Swapping residues in a nanobody against rhamnogalacturonan endolyase

The target is rhamnogalacturonan endolyase from Bacteroidota: MLHKMILLVVCTIGFFTSHAQAQGAEAEGTLLYKDNFTRQLDTTRWKAEIAPQPNSKVYVKQGQLILDTKGGVTVWFTTPLSGDYVIEYDRTVLQDSGANDRTSDLNQFWAATDPHNANLFTRNGVLERYDSLQLYYVGMGGNTNSTTRFRKYEGNGARTLLKEYTDAPHLLEANKTYHVKTIVKDGTTSFWIDGVCYFSYTDPTPLRSGYFGFRSTKSRQAIDNLVIYALP

The starting nanobody, numbered sequentially along its chain, is: QVQLVESGGGLVRTGGSLRLSCAASGSLSDDYQFKWYRQAPGLQREWIATILSSDFAFYASSVEGRFTGSRENEETVYLYLNNLEPEDTAVYYCEVYDYDLNVRYWGQGTQVTVSS

Predicted complex (target, then binder):
């Protein structure tokens, strides 16, 4: 009971901290990277891993990063993040008669390392190939918009489920732009949608550093207004 | 519903080898893994391998270098047990973990007994 109440208080405090304190903490933090996607994707900063399927592309259009793929895709930010940090961006899962359009799924990897290979960027977007990584994962609106899940990949093939939602308020609405925020601070990581804390986890074996990436499967998605801060 | 059948266990002398197999039947999802576990008498079930393909597998440190997994097809995996020692005596279980459904399916197990 006390642990559950502490978790609820931390998430509530994190929510207020994320609105007031994370706004203040973001103002006090050090800007690491910002991208409004007004130019074509810089391949020295981003690595796209795209399943070998027809009509599958990652590109910039009209000030947005577009993931328009028939199969899996991961788009890595190639500068590793360490210490305490915040990742923020806007993201929309598009449903407007596109060939790949599907309301599923808004996914993210973070704190990713490959314990088996110093070079993490060796995959082609097929989900199974990421099973060797250590990372935190969120899949919002996965399984054709039926689940929103938070997992830790253990680096040995195991994908530990930390929490799941299946209720409509935690699933995707097509064409809705979400403000996505990820916080890593003091061994606790949290994932926020439109100021609401979906997931918070104080990891007894925290992932201390690693890469962040956008993930999805068959869909067309738009990402914009990326900001990454280091926290003091 | 998935059903798993392990086979290939038996009595073997120290230093010997065995090949275990696991055959799945029923409806598998698109996102699942075959895993091997073992349980020695009086001990908890221990993960020993996860088999994705013959070239893509993970092993517990206690068996790495001696045990090798392979995958024949979508429904069948093997575990080659080499240089067996008495402490390898256990019931060996196959598991399929279905990540889409978040369910585990277990076989009935196959006994491996290593005599000195």
């Amino acid at each position: 009971m006390l642990h559950k109440m502490i978790l609820l208080v931390v998430c509530t405090i994190g929510f207020f901290t994320s609105h007031a304190q994370a706004q203040g903490a973001e103002a006090e933090g050090t800007l690491l990277y910002k991208d409004n996607f007004t130019r074509q994707l810089d391949t020295t900063r981003w690595k796209a891993e795209i399943a070998p399927q027809p009509n599958s592309k990652v590109y910039v259009k009209q000030g947005q990063l577009i993931l328009d793929t028939k199969g899996g895709v991961t788009v890595w930010f190639t500068t590793p993040l360490s210490g305490d940090y915040v990742i923020e961006y806007d993201r929309t899962v598009l449903q407007d008669s596109g060939a790949n359009d599907r309301t599923s799924d808004l996914n993210q990897f973070w704190a990713a390392t490959d314990p088996h290979n110093a070079n993490l960027f060796t995959r082609n977007g097929v989900l199974e190939r990421y099973d060797s990584l250590q990372l935190y994962y969120v899949g919002m609106g996965g399984n054709t918009n039926s689940t929103t899940r938070f997992r830790k990949y253990e680096g040995n093939g195991a994908r530990t489920l930390l929490k799941e939602y299946t209720d409509a308020p935690h699933l995707l609405e097509a064409n809705k732009t979400y403000h996505v925020k990820t916080i890593v601070k003091d061994g606790t990581t949290s994932f926020w949608i439109d100021g609401v804390c979906y997931f918070s986890y104080t990891d007894p074996t925290p992932l201390r550093s690693g890469y962040f990436g956008f993930r999805s499967t068959k869909s067309r998605q738009a990402i914009d207004n990326l900001v990454i801060y280091a926290l003091p | 519903q998935v059903q798993l059948v392990e086979s290939g266990g038996g009595l073997v002398r120290t230093g010997g080898s065995l090949r275990l197999s696991c055959a799945a039947s029923g409806s598998l999802s698109d996102d699942y893994q075959f895993k091997w576990y073992r349980q020695a008498p009086g001990l908890q079930r221990e993960w020993i391998a996860t088999i994705l393909s013959s070239d893509f597998a993970f092993y517990a440190s206690s068996v790495e270098g001696r045990f090798t997994g392979s995958r024949e097809n979508e429904e069948t995996v093997y575990l080659y047990l080499n240089n067996l020692e008495p402490e390898d005596t256990a019931v060996y279980y196959c598991e399929v973990y279905d990540y889409d459904l978040n369910v585990r399916y277990w076989g009935q197990g196959t006994q491996v007994t290593v005599s000195s």

Every structure and binding outcome here is a computer prediction, not a measurement.

For binding to the target, the first candidate, L52P, is predicted to be very harmful. The binder's Leu52, in the CDR2 loop, rests against the target's Glu128, and with proline there the nanobody has no reliable placement. Proline has less reach than leucine and restricts the backbone, so it may both remove the contact and distort the loop.

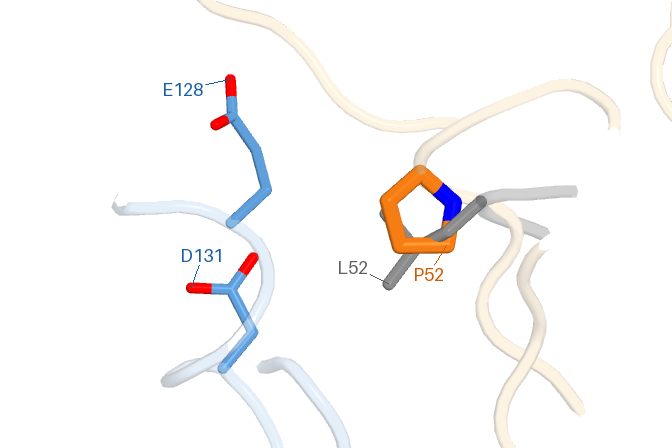
L52P near the target's Glu128 and Asp131, with the old side chain in gray, the new one in orange and target residues in blue. Dashes in these pictures mark polar contacts in a single prediction; the text follows the consensus of the predictions, so the two can differ.

Engineered into the parent sequence, still the starting nanobody, Y99W greatly loosens predicted binding. The binder's Tyr99, in CDR3, hydrogen bonds through its backbone to the target's Arg149 and Arg151. It also lies against the target's Arg159 and bonds to that residue's backbone. Tryptophan yields no convincing complex, perhaps because its larger ring system fits poorly and lacks tyrosine's hydroxyl.

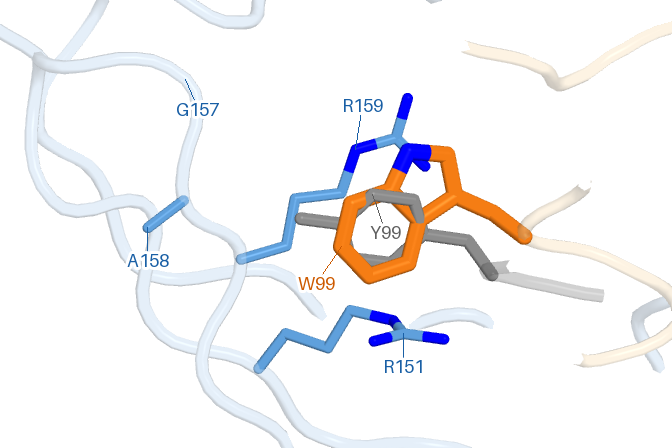
Y99W beside the target's Arg151, Gly157, Ala158 and Arg159.

A quick pass on D31W: it seems to hurt modelled binding badly. The binder's Asp31, in CDR1, forms a salt bridge with the target's Arg159. Tryptophan removes the charge and adds considerable bulk. The candidate's position on the target is too uncertain to show which change matters.

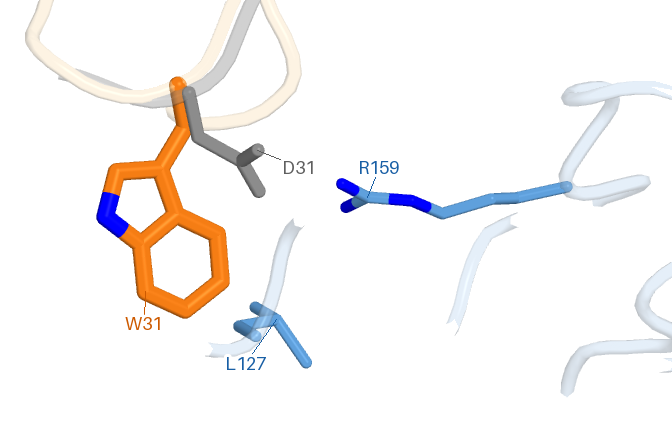
D31W laid onto the parent's pose, with the target's Leu127 and Arg159.

For binding to the target, pairing T50E with F58Y is computed to be very damaging. In the binder's CDR2, Thr50 only grazes the target's Asn156, while Phe58 nestles against His116, Ser132, Asn156 and Gly157. A new charge or an extra hydroxyl could be hard to accommodate here, but no dependable complex emerges and neither swap can be blamed alone.

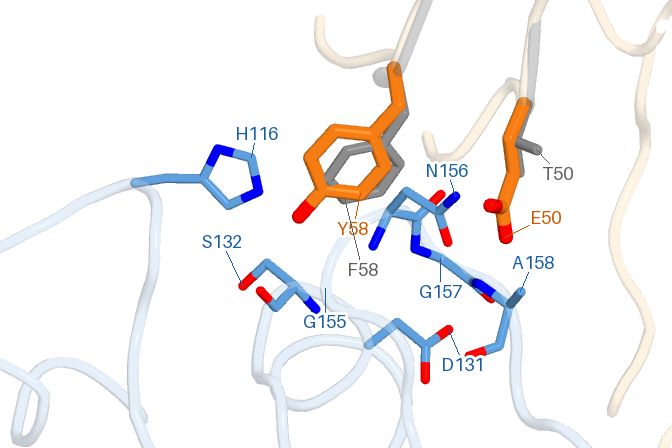
T50E and F58Y laid onto the parent's pose, near the target's His116, Ser132, Asn156 and Gly157.

Built into the parent sequence, Y99S sharply weakens predicted binding, leaving no clear docking position. Serine could in principle keep the backbone bonds to the target's Arg149 and Arg151. It is probably too short, though, to replace tyrosine's ring along the target's Arg159, despite having a hydroxyl of its own.

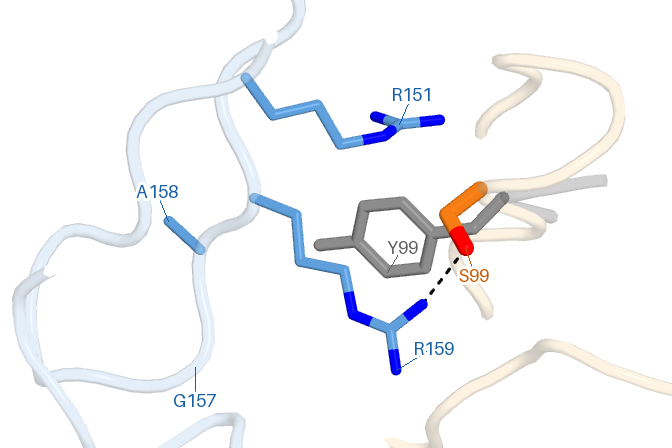
Y99S with the target's Arg151 and Gly157 through Arg159.

A quick look at Y99L: it seems to hurt predicted binding severely. Leucine offers more hydrophobic surface than serine, yet this candidate also fails to settle on the target. Greasy bulk alone apparently cannot reproduce the way tyrosine's flat ring and polar tip meet the target's Arg159.

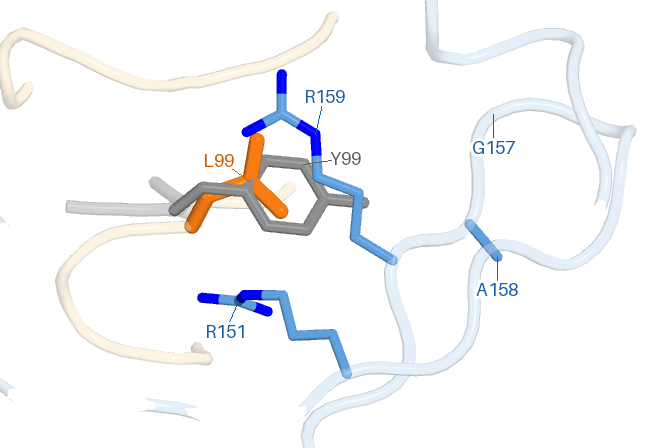
Y99L alongside the target's Arg151, Gly157, Ala158 and Arg159.

For binding to the target, F56P is expected to be very harmful. The binder's Phe56, in CDR2, leans on the target's Arg129 and Ser132, and the proline candidate has no trustworthy bound structure. Losing a broad ring beside arginine and constraining the loop are both plausible causes.

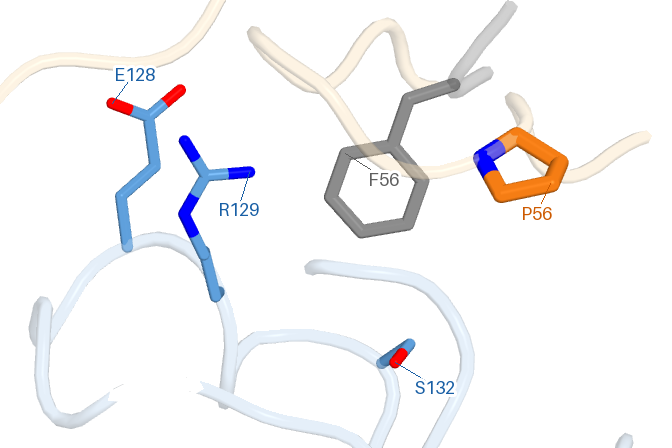
F56P near the target's Glu128, Arg129 and Ser132.

Engineered together into the parent sequence, F58T and Y99W greatly loosen modelled binding. Threonine removes the ring that sits among the target's His116, Ser132, Asn156 and Gly157, while tryptophan alters the partner of Arg159. No reliable complex results. Since Y99W does as much alone, this says little about F58T, and the starting nanobody remains the parent sequence.

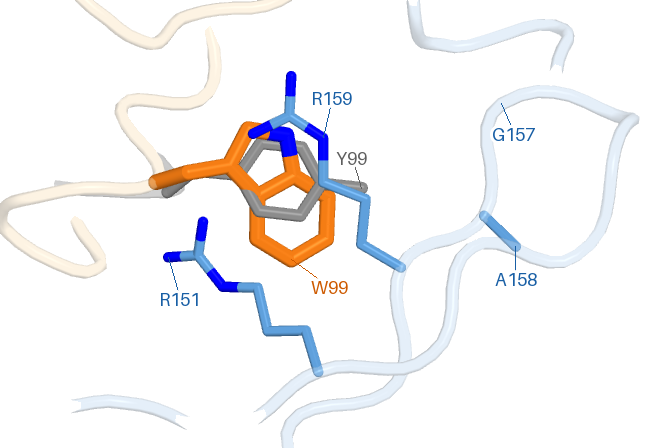
The Y99W swap of this pair, with the target's Arg151 and Gly157 through Arg159.

A quick pass on Q33N: it seems to help predicted binding. The binder's Gln33, in CDR1, hydrogen bonds to the target's Asp131 and the backbone of Gly157. Asparagine, the same amide on a shorter stem, keeps only the Gly157 bond.

The gains come elsewhere. The binder's framework residue Trp47 now meets the target's His116, and both Trp47 and the binder's Thr50 bond to the backbone of the target's Asn156. In exchange, the binder's Phe56 leaves the target's Ser132, and Tyr99 loses its backbone bond to the target's Arg149. The shorter side chain may let this face of the nanobody settle more snugly. Q33N joins the parent sequence.

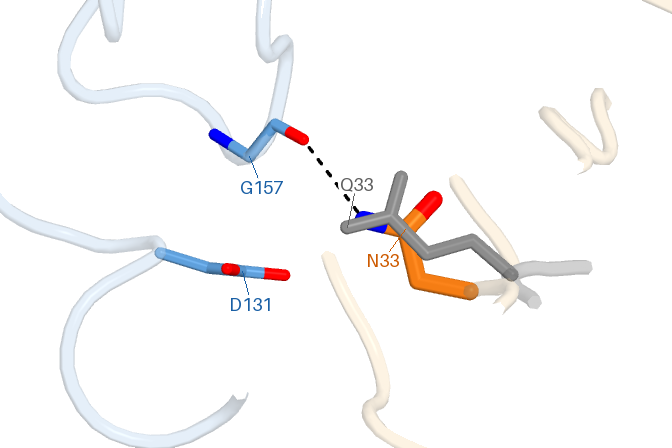
Q33N with the target's Asp131 and Gly157.

For binding to the target, adding N102D is predicted to be very harmful. The binder's Asn102, in CDR3, hydrogen bonds to the target's Arg151 and touches Leu161. An aspartate near arginine sounds attractive, but this candidate cannot be placed with confidence, and the contacts do not explain why.

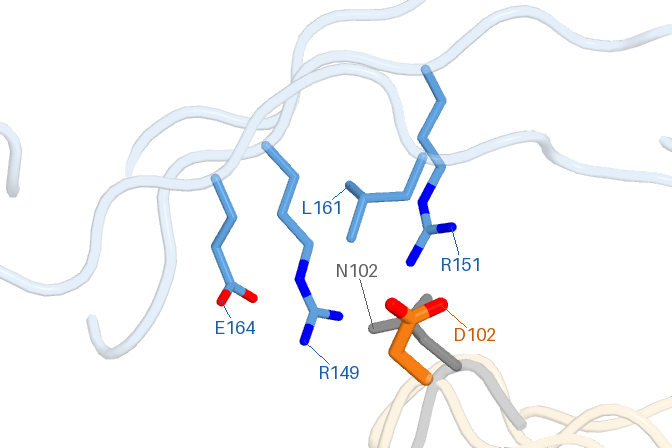
N102D among the target's Arg149, Arg151, Leu161 and Glu164.

Introduced into the parent sequence, T50N and F56Y sharply loosen computed binding, and no well-defined complex remains. In the parent, the binder's Thr50 bonds to the backbone of the target's Asn156, and Phe56 lies against the target's Arg129. Asparagine may not reproduce threonine's bonding geometry, though this candidate cannot separate the swaps.

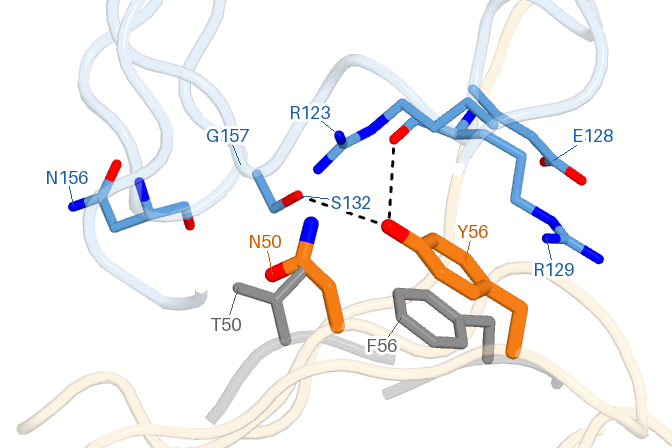
T50N and F56Y near the target's Arg129, Ser132, Asn156 and Gly157.

A quick check of F58Q: it seems to hurt predicted binding a great deal. In the current parent, the binder's Phe58 contacts the target's His116, Asp131, Ser132, Asn156 and Gly157. Glutamine might seem suited to such polar company, but it gives no credible placement. The patch appears to prefer the shape of a rigid, nonpolar ring.

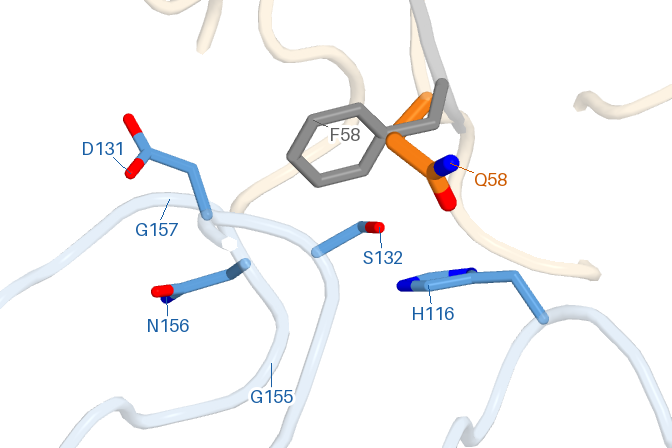
F58Q laid onto the parent's pose, with the target's His116, Asp131, Ser132 and Gly155 through Gly157.

For binding to the target, combining K35L with F56Y is predicted to be highly beneficial. The binder's Lys35, in CDR1, presses on the target's Gly157, whereas leucine only brushes Asn156, Gly157 and Ala158. The new Tyr56 lies against the target's Arg129 as phenylalanine does. In CDR3, the binder's Tyr97 gains contact with the target's Ala158 and a hydrogen bond to the backbone of Arg159. Meanwhile, the binder's Phe58 loses the target's Gly157, and Asn102 loses its bond to the target's Arg151.

Removing a positive charge may make it easier to approach this arginine-rich surface, but neither swap is tested alone, so the credit belongs to the pair. Both join Q33N in the parent sequence.

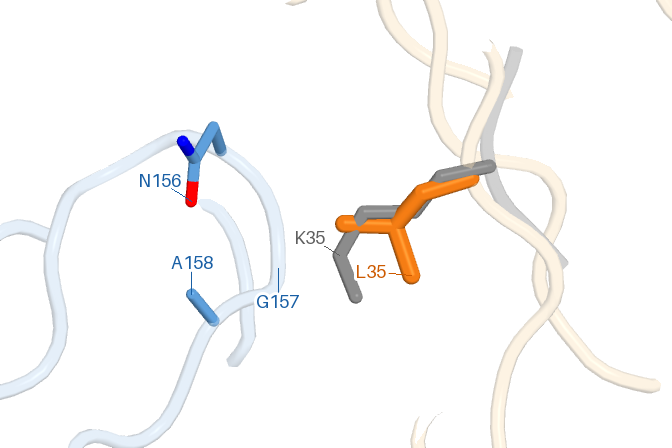
The K35L swap of this pair, with the target's Asn156, Gly157 and Ala158.

Engineered into this parent sequence, Y99V loosens predicted binding. Valine keeps the backbone bond to the target's Arg151 and still touches Arg159, but it lacks the hydrogen bond that tyrosine now makes to the backbone of the target's Gly157. The binder's Asn33 picks up a bond to that backbone, and its Leu35 settles against the target's Asn156. These gains apparently do not make up for the missing ring and hydroxyl.

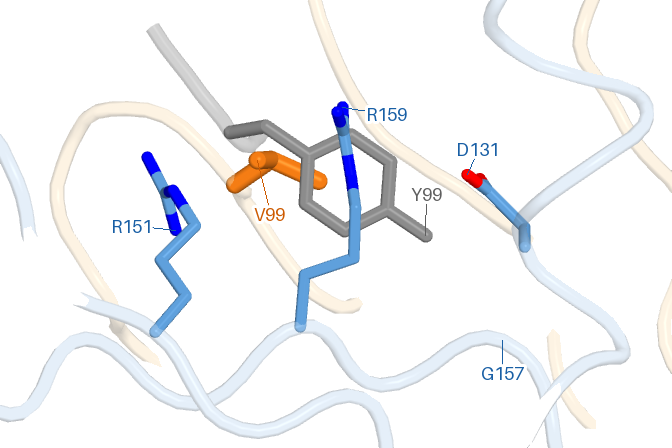
Y99V with the target's Asp131, Arg151, Gly157 and Arg159.

A quick pass on D31N with Y56R: the pair seems to hurt modelled binding. The binder's Asn31 gives up the salt bridge to the target's Arg159 and finds no steady partner. Its Arg56 still touches the target's Arg129, but brings like charges close together. Elsewhere, the bond to the backbone of the target's Gly157 passes from the binder's Tyr99 to Asn33, and the binder's Asp100 gains a salt bridge with the target's Arg149. Either swap's change of charge could explain the decline.

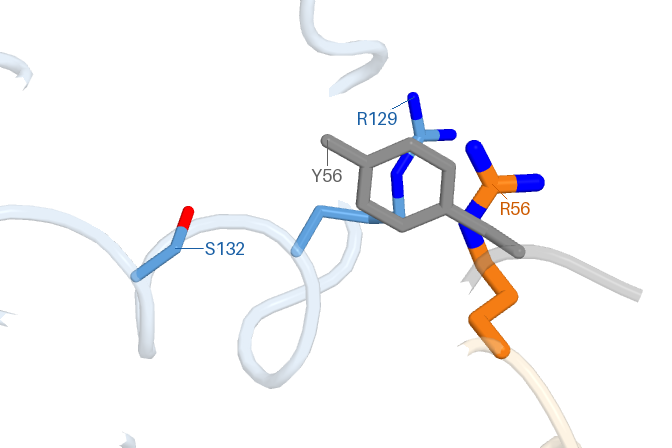
The Y56R swap of this pair, beside the target's Arg129 and Ser132.

For binding to the target, T50H together with Y56E is computed to be very harmful. The binder's His50 contacts the target's Gly157 and bonds to its backbone, replacing threonine's bond to Asn156. Despite its complementary charge, the binder's Glu56 hardly reaches the target's Arg129 and Ser132.

The binder's Trp47 also loses its hold on the target's His116 and Asn156, and Tyr97 comes away from the target's Ala158. New backbone bonds from the binder's Tyr99 and Asp100 to the target's Arg149 and Asn143, respectively, do not compensate. Histidine may crowd the interface, or the ring at position 56 may be missed.

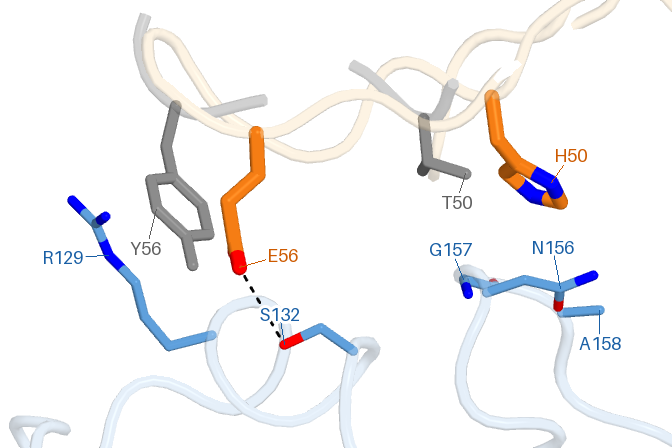
T50H and Y56E with the target's Arg129, Ser132 and Asn156 through Ala158.

Engineered into the parent sequence carrying Q33N, K35L and F56Y, N102D tightens predicted binding. Here the binder's Asn102 only touches the target's Leu161, whereas aspartate rests against both Thr160 and Leu161 and bonds to the backbone of Leu161. The binder's Asp100 trades its backbone bond to the target's Arg149 for a salt bridge, and adds a backbone bond to Arg151. The backbone of the binder's Tyr59 also bonds to the target's His116. Lost are the binder's Asp31 salt bridge to the target's Arg159 and its Tyr99 bond to the target's Gly157.

The same swap is strongly unfavorable before K35L and F56Y are in place. One possible reason is that Asn102 has since let go of the target's Arg151, so replacing it no longer disturbs that bond. N102D is kept.

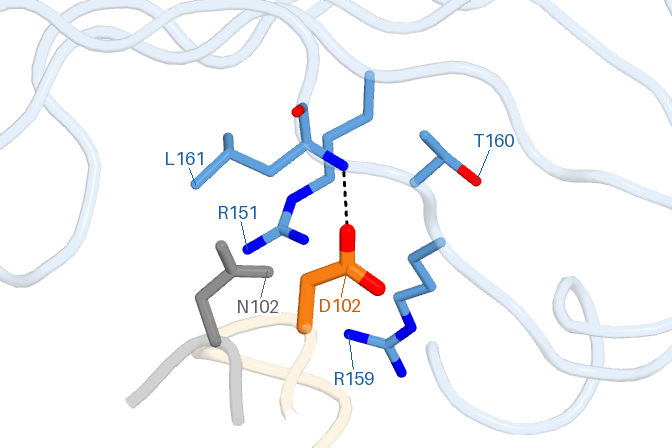
N102D with the target's Arg151, Arg159, Thr160 and Leu161.

The best design overall carries Q33N, K35L, F56Y and N102D. Its interface is modelled with confidence, and it is predicted to bind far better than the starting nanobody.

Its sequence is: QVQLVESGGGLVRTGGSLRLSCAASGSLSDDYNFLWYRQAPGLQREWIATILSSDYAFYASSVEGRFTGSRENEETVYLYLNNLEPEDTAVYYCEVYDYDLDVRYWGQGTQVTVSS

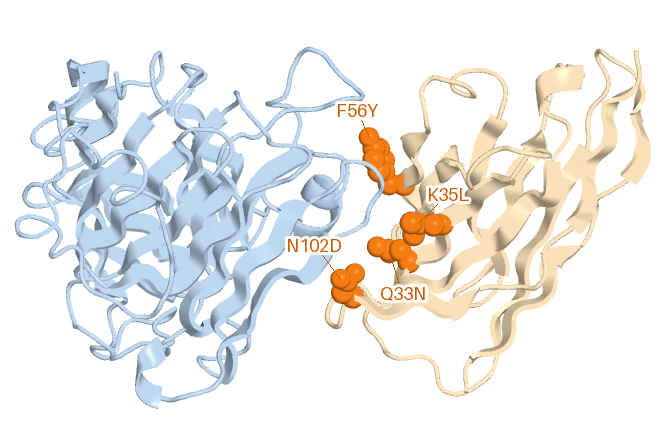
The whole final complex, with the target in pale blue, the binder in pale orange and side chains that differ from the start as orange spheres.

Against this target, the predictions favor aromatic rings laid along a polar, arginine-rich surface. The binder's Tyr99 against the target's Arg159 outperforms every replacement tried. The models also favor phenylalanine at binder position 58, by the target's His116 and Asn156, and a ring at 56, by Arg129. Supporting these, the binder's Trp47 and Tyr97 meet the target's His116 and Ala158, respectively, while its Leu52 rests on the target's Glu128, to which the binder's Ser53 and Ser54 hydrogen bond.

Around the rings, the preferred binder side chains are compact: asparagine at 33 near the target's Asp131, threonine at 50 for the backbone of Asn156, and uncharged leucine at 35, judged together with tyrosine at 56. Aspartate suits binder position 100, opposite the target's Arg149, and suits 102, by Leu161, once K35L and F56Y are present.

The predictions disfavor proline at binder positions 52 and 56, tryptophan at 31 and glutamine at 58. With less certainty, since those swaps come in pairs, they also disfavor larger residues at 50 and either charge at 56.